Biochemist: How does a binder cover a surface where oily side chains lie right beside glutamates? That is the problem posed by UPF0342 protein GX968_05355 from Tissierellia.

The target sequence: MNNVYDLAHQLARAIKDSDEYKSFMERKDALEENERNKEMVEDFQEQILQLQIDYMSGKDIDEEEIEKIGKLEEVLTLNPIINSYFQAELRFSQMIQDINGIIGEAIDIE

The starting minibinder: SSEAEELIEEIKALLRKIPPDNPSLQRQFRIFVRLFAQLREAEREGDPEAEEEAIEQLRALKEELEEIIKQSQ

Structural biologist: All structures and outcomes here are computed predictions, not measurements. The binder has three helices, with the second making most of the contacts. Each trial alters the working design, the best binder so far, and only improvements carry forward.

Biochemist: What's the effect of R27M+F29M on binding?

Structural biologist: Positive, as predicted, so both changes stay. On helix 2, Met27 gives up arginine's hydrogen bonds and rests against target Glu89, Leu90 and Ser93. Met29 keeps phenylalanine's partners, target Leu51, Gln52 and Tyr55. Flexible nonpolar chains may fit more snugly, though either change could be responsible.

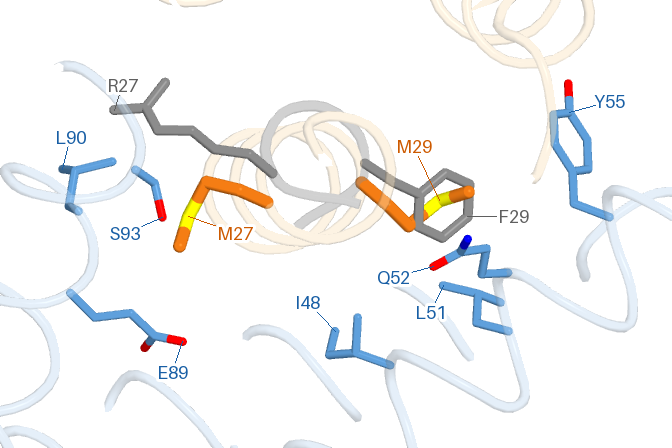
R27M+F29M near target Tyr55 and Leu90, with old side chains gray, new ones orange and target residues blue. The close-ups each come from a single predicted structure, whose polar contacts are dashed; the text counts only contacts that most of the models share.

Biochemist: Sort Q28P+A37Y+Q71N: stronger binder, weaker binder or no change?

Structural biologist: No appreciable predicted change. Tyr37 reaches farther than alanine, hydrogen-bonding to target Glu74. Position 28 still lacks a partner, and position 71 shifts from target Gly101 to Gly104. Helix 1 loses hydrogen bonds, perhaps offsetting any gain.

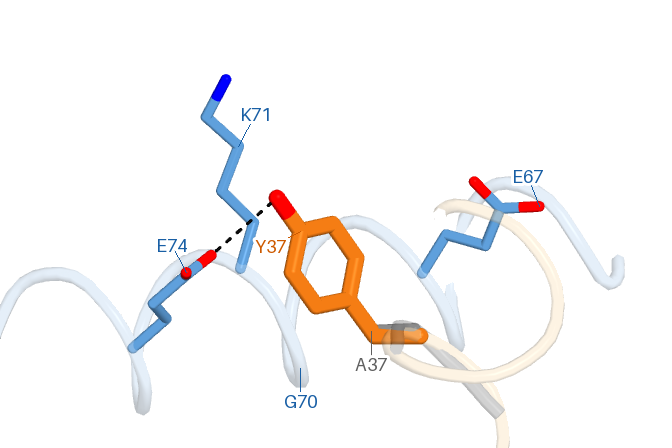
A37Y beside target Gly70, Lys71 and Glu74.

Biochemist: I'm considering ordering K12D+L15R+F36W. Better or worse than the working design?

Structural biologist: Far worse, by prediction, with no reliable placement. Lys12 pairs with target Glu63, which aspartate might repel. Leu15 lies against target Tyr55 and Phe36 against target Ile66, so added charge or bulk could also interfere.

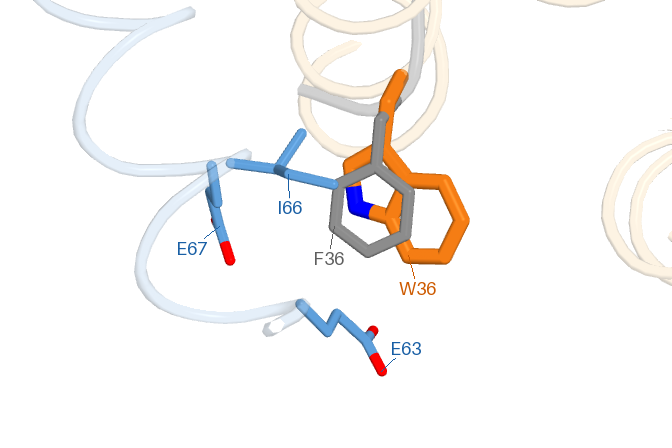
F36W with target Glu63, Ile66 and Glu67.

Biochemist: Rate K17E+Q26P+A37H: helps, hurts or neutral?

Structural biologist: Neutral in the model. His37 adds hydrogen bonds to target Glu67 and Glu74, while position 17 stays off the interface and 26 stays marginal. The new bonds may merely replace bonds to water.

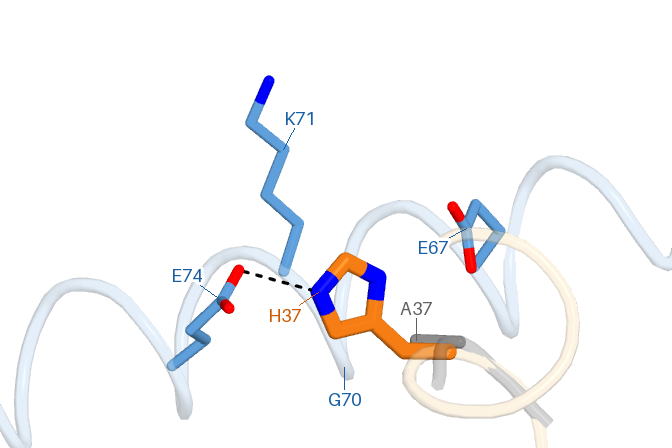
A37H with target Glu67 and Glu74.

Biochemist: Does K12L+R59Y+E64D hold the target more tightly?

Structural biologist: The prediction says yes, and all three join the working design. Leu12, on helix 1, trades lysine's salt bridge with target Glu63 for packing against target Tyr55 and Ile61, keeping its backbone hydrogen bond. Tyr59 and Asp64 make no lasting contact, so nonpolar burial at 12 is a plausible but unisolated cause.

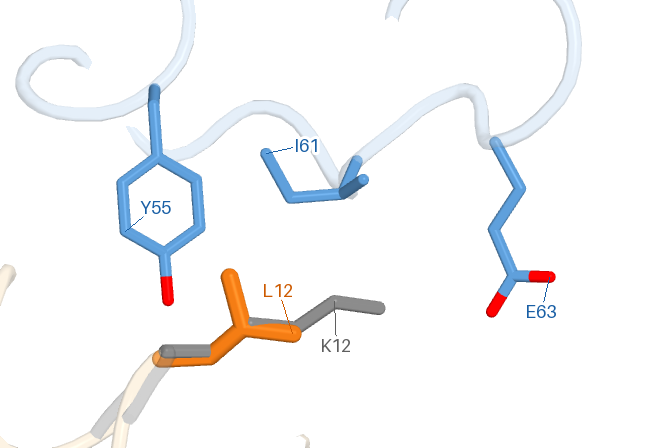
K12L among target Tyr55, Ile61 and Glu63.

Biochemist: What's the effect of L25F+I31R+V33L?

Structural biologist: Strongly negative, as modelled. Phe25 loses target Met56, and Arg31 loses a faint contact with target Leu90. Val33 nestles among target Ile48, Ile66 and Ile69; leucine exchanges the first for target Leu51, suggesting that a longer chain sits differently.

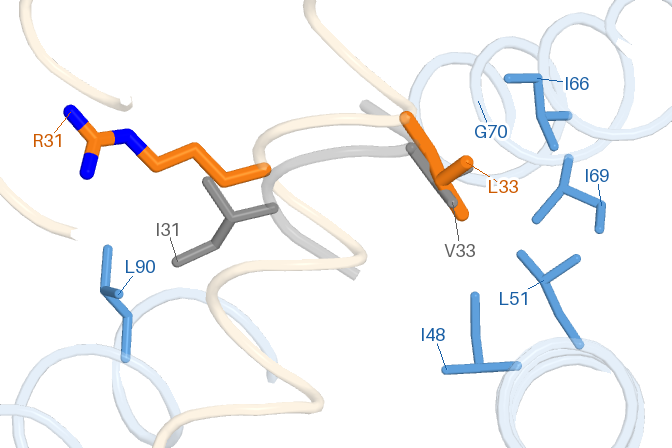
V33L+I31R with target Ile48, Leu51, Ile66 and Leu90.

Biochemist: Which bin for M27L+R34K: stronger, weaker or unchanged?

Structural biologist: Much weaker, by prediction. Leu27 keeps target Ser93 but loses target Glu89 and Leu90, while Lys34 still meets target Glu73. Branched leucine may lack methionine's reach, although the lysine could contribute.

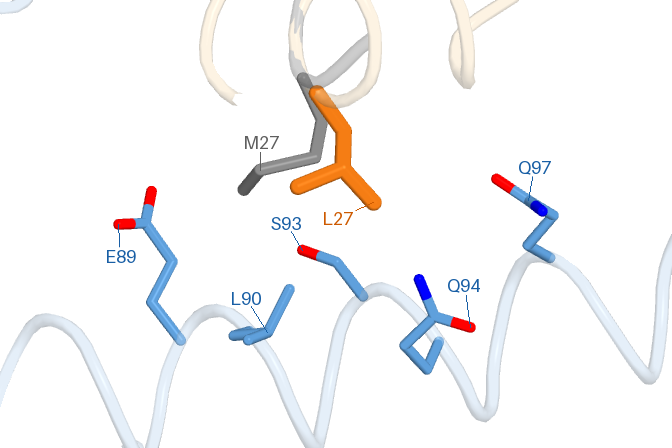
M27L facing target Glu89, Leu90 and Ser93.

Biochemist: If I order Q26Y+Q71L, should I expect better or worse binding?

Structural biologist: Neither; expect about the same. Tyr26 settles against target Ile48 and Leu49, which glutamine only grazes, and position 71 moves from target Gly101 to Glu105. The added nonpolar contact brings no evident benefit.

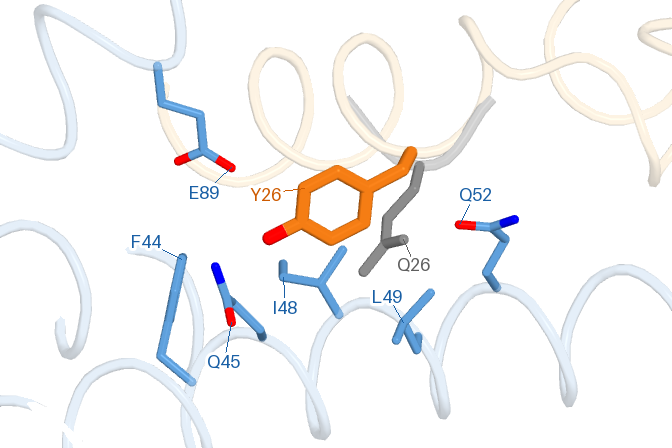
Q26Y beside target Ile48 and Leu49.

Biochemist: Does Q26M+V33G+I68V help, hurt or do neither?

Structural biologist: It hurts predicted binding badly. Gly33 gives up valine's packing among the target isoleucines, probably leaving a cavity and a floppier helix. Met26 touches target Ile48, and Val68 retains target Gln97.

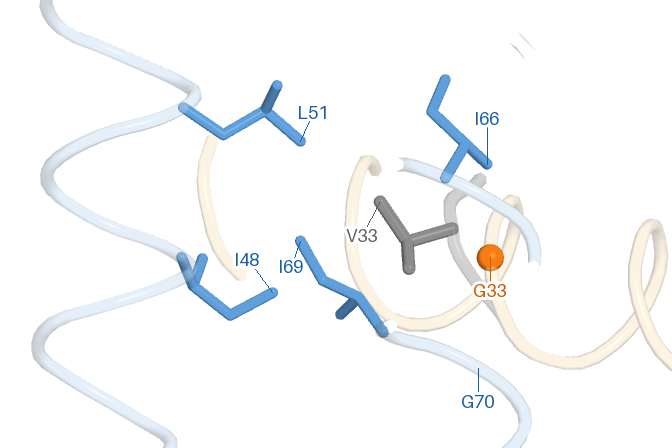
V33G with target Ile48, Ile66 and Ile69.

Biochemist: Does L12W+R30Y grip more tightly?

Structural biologist: Seemingly not; the modelled grip loosens greatly. Arg30 lies along target Phe44, Ile48 and Phe86 while forming salt bridges with target Glu73 and Glu89. Tyrosine offers packing and a hydrogen bond, but no charge. Trp12 also loses the backbone bond to target Tyr55, so both changes are suspects.

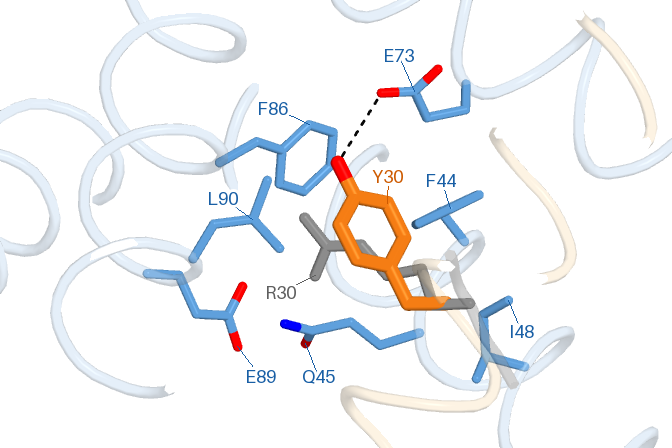
R30Y among target Phe44, Glu73 and Glu89.

Biochemist: Briefly, what does L25F+M29D+E41M do?

Structural biologist: Its computed effect is very negative. Asp29 hydrogen-bonds to target Tyr55 but abandons target Leu51 and Gln52, and burying a carboxylate is probably costly. Phe25 swaps target Met56 for Tyr55. Met41 removes a like-charge pairing with target Glu74, without rescuing the trial.

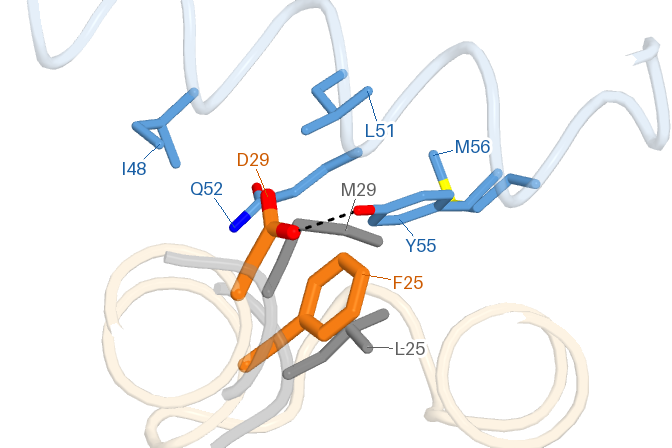
M29D+L25F near target Leu51, Gln52, Tyr55 and Met56.

Biochemist: Classify P20H+Q26S+V33Q: stronger, weaker or unchanged?

Structural biologist: Far weaker in the prediction, with no trustworthy arrangement to inspect. Loop residue Pro20 and helical Gln26 only brush the target beforehand, so I suspect the polar amide entering Val33's oily site.

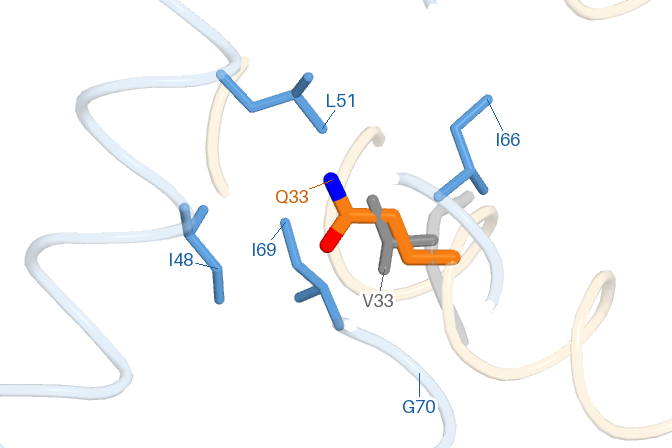
V33Q with target Ile48, Ile66 and Ile69.

Biochemist: Would A13E+V33E+R44E be a better or worse one to order?

Structural biologist: Worse; expected binding drops steeply. Glu33 finds a hydrogen bond to target Tyr55 but loses target Ile48 and Ile69. Glu44 turns a salt bridge with target Glu67 into likely repulsion, and Glu13 finds no partner. Extra acid seems ill suited here.

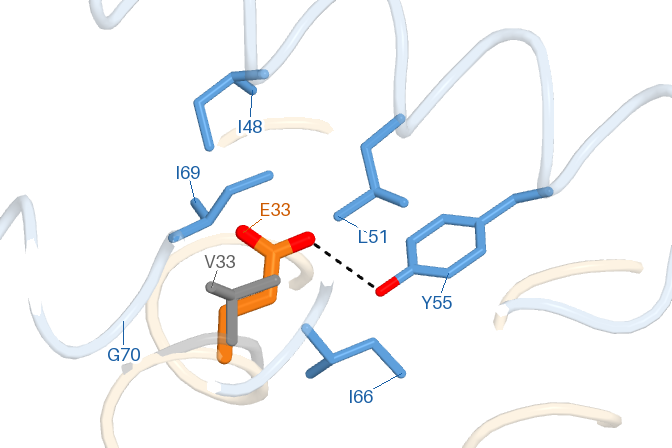
V33E near target Leu51, Tyr55 and Ile66.

Biochemist: How do you rate Q26M+F32L+R44L?

Structural biologist: It hurts greatly, as computed. Met26 gains packing with target Ile48 and Leu49, but Leu32 loses a glancing contact with target Ile66, and Leu44 cannot pair with target Glu67. That salt bridge may matter, though this trial doesn't isolate it.

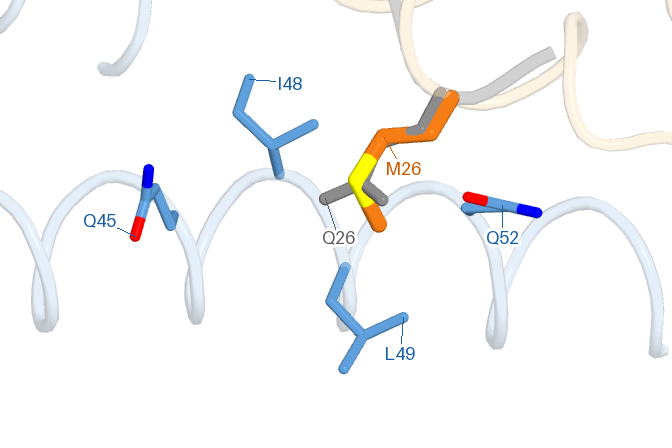
Q26M alongside target Ile48 and Leu49.

Biochemist: Does R30L+R44W+Q71S hold on more firmly?

Structural biologist: Apparently not; the predicted hold is far looser, and the binder's position is uncertain. Gln71's contact with target Gly101 looks peripheral, so removing two arginines that pair with target glutamates is the likelier explanation.

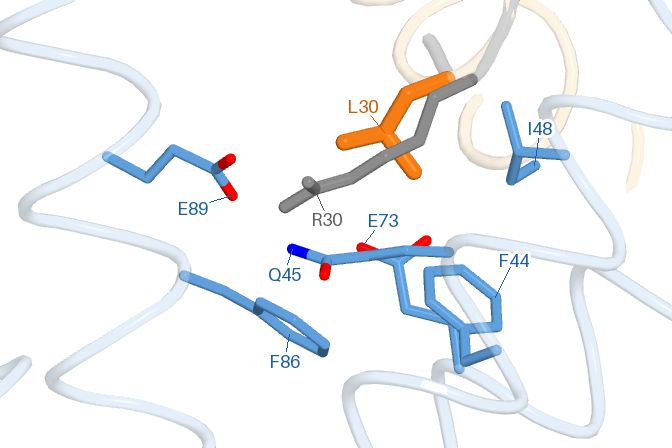
R30L with target Phe44, Glu73 and Glu89.

Biochemist: A verdict on the effect of A13Q+F32Y+A37K?

Structural biologist: Neutral, by prediction. Where alanine touches only target Gly70, Lys37 extends to a salt bridge with target Glu74. Gln13 still skims target Tyr55, and Tyr32 has no stable contact. The cost of shedding water may cancel the ion pair's benefit.

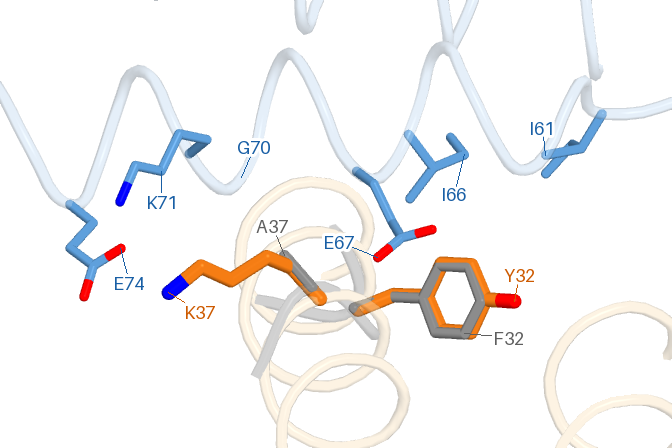
A37K+F32Y with target Ile66, Gly70 and Glu74.

Biochemist: Where does M29W+A37Y+E53R fall: stronger, weaker or unchanged?

Structural biologist: Stronger, as modelled, and it becomes the working design. Trp29 keeps methionine's partners and adds target Ile61. Tyr37 spreads over target Glu67, Gly70 and Lys71 and hydrogen-bonds to target Glu74; Arg53 stays off the interface. Since A37Y also appears in a neutral trial, the broad tryptophan ring is a tempting explanation, but the backgrounds differ.

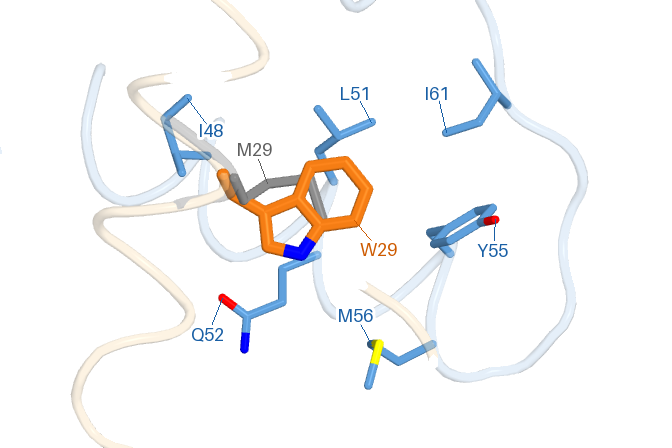
M29W among target Leu51, Gln52, Tyr55 and Ile61.

Biochemist: Before I order R16V+M27T, does it bind better or worse?

Structural biologist: Worse; predicted binding drops. Val16 touches target Tyr55 and Met56 but lacks arginine's hydrogen bonds to the target backbone at Tyr55 and Lys59. Thr27 scarcely reaches methionine's partners. Both replacements may be too short.

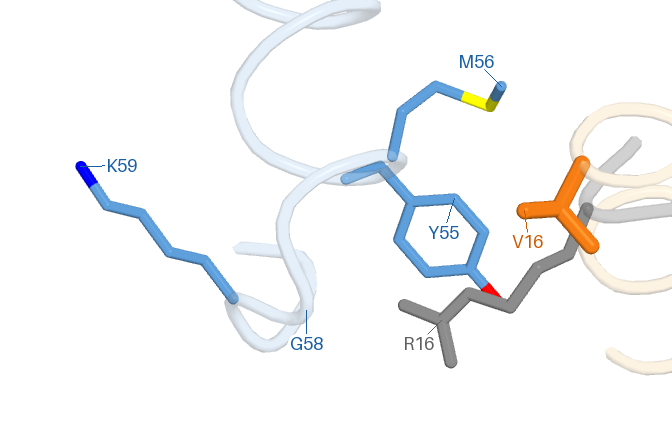
R16V beside target Tyr55, Met56 and Lys59.

Biochemist: Rate W29N+R34H+R40K: helpful, harmful or neutral?

Structural biologist: Harmful, in the model. Asn29 retains only target Tyr55 from tryptophan's contacts. His34 hydrogen-bonds to arginine's neighbor, target Glu73, while Lys40 loses the salt bridge to target Glu63. Lost packing and lost pairing could both count.

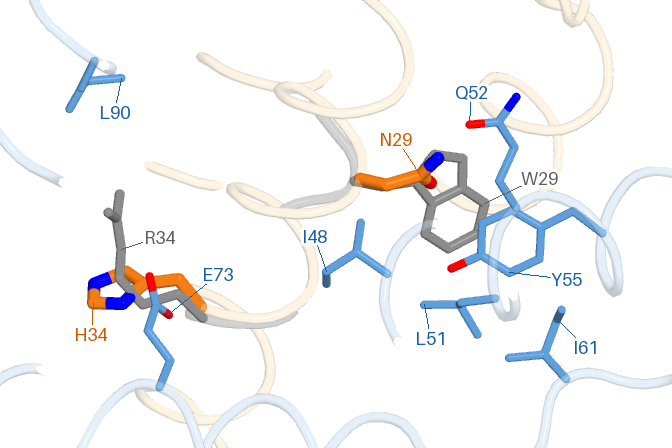
W29N+R34H with target Tyr55, Ile61 and Glu73.

Biochemist: Which design is best overall?

Structural biologist: The one carrying K12L+M27's introduction as R27M, together with F29W+A37Y+E53R+R59Y+E64D. It is predicted to bind far better than the start, with a confidently modelled interface.

Its sequence: SSEAEELIEEILALLRKIPPDNPSLQMQWRIFVRLFYQLREAEREGDPEAEERAIEQLYALKEDLEEIIKQSQ

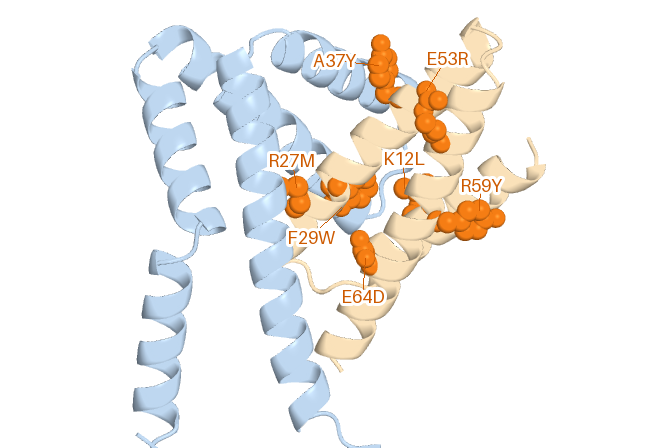
The final complex, with the target pale blue, the binder pale orange and side chains differing from the start as orange spheres.

Biochemist: So what does this target want?

Structural biologist: The predictions favor nonpolar packing bordered by arginines, with the caveat that every trial bundles changes. On helix 2, that means compact Val33 among the target isoleucines, a large hydrophobe such as Trp29 against target Tyr55, flexible Met27 by target Leu90, and Phe36 over target Ile66. Arg30, Arg40 and Arg44 meet target glutamates. On helix 1, Leu12 supplies packing and Arg16 bonds to the target backbone.

Binder position 37 accepts varied side chains, though extra contacts there don't reliably help. The predictions argue against shortening 27, putting small polar residues at 29, replacing Val33 with anything tried here, or stripping the arginines that face the target's acids.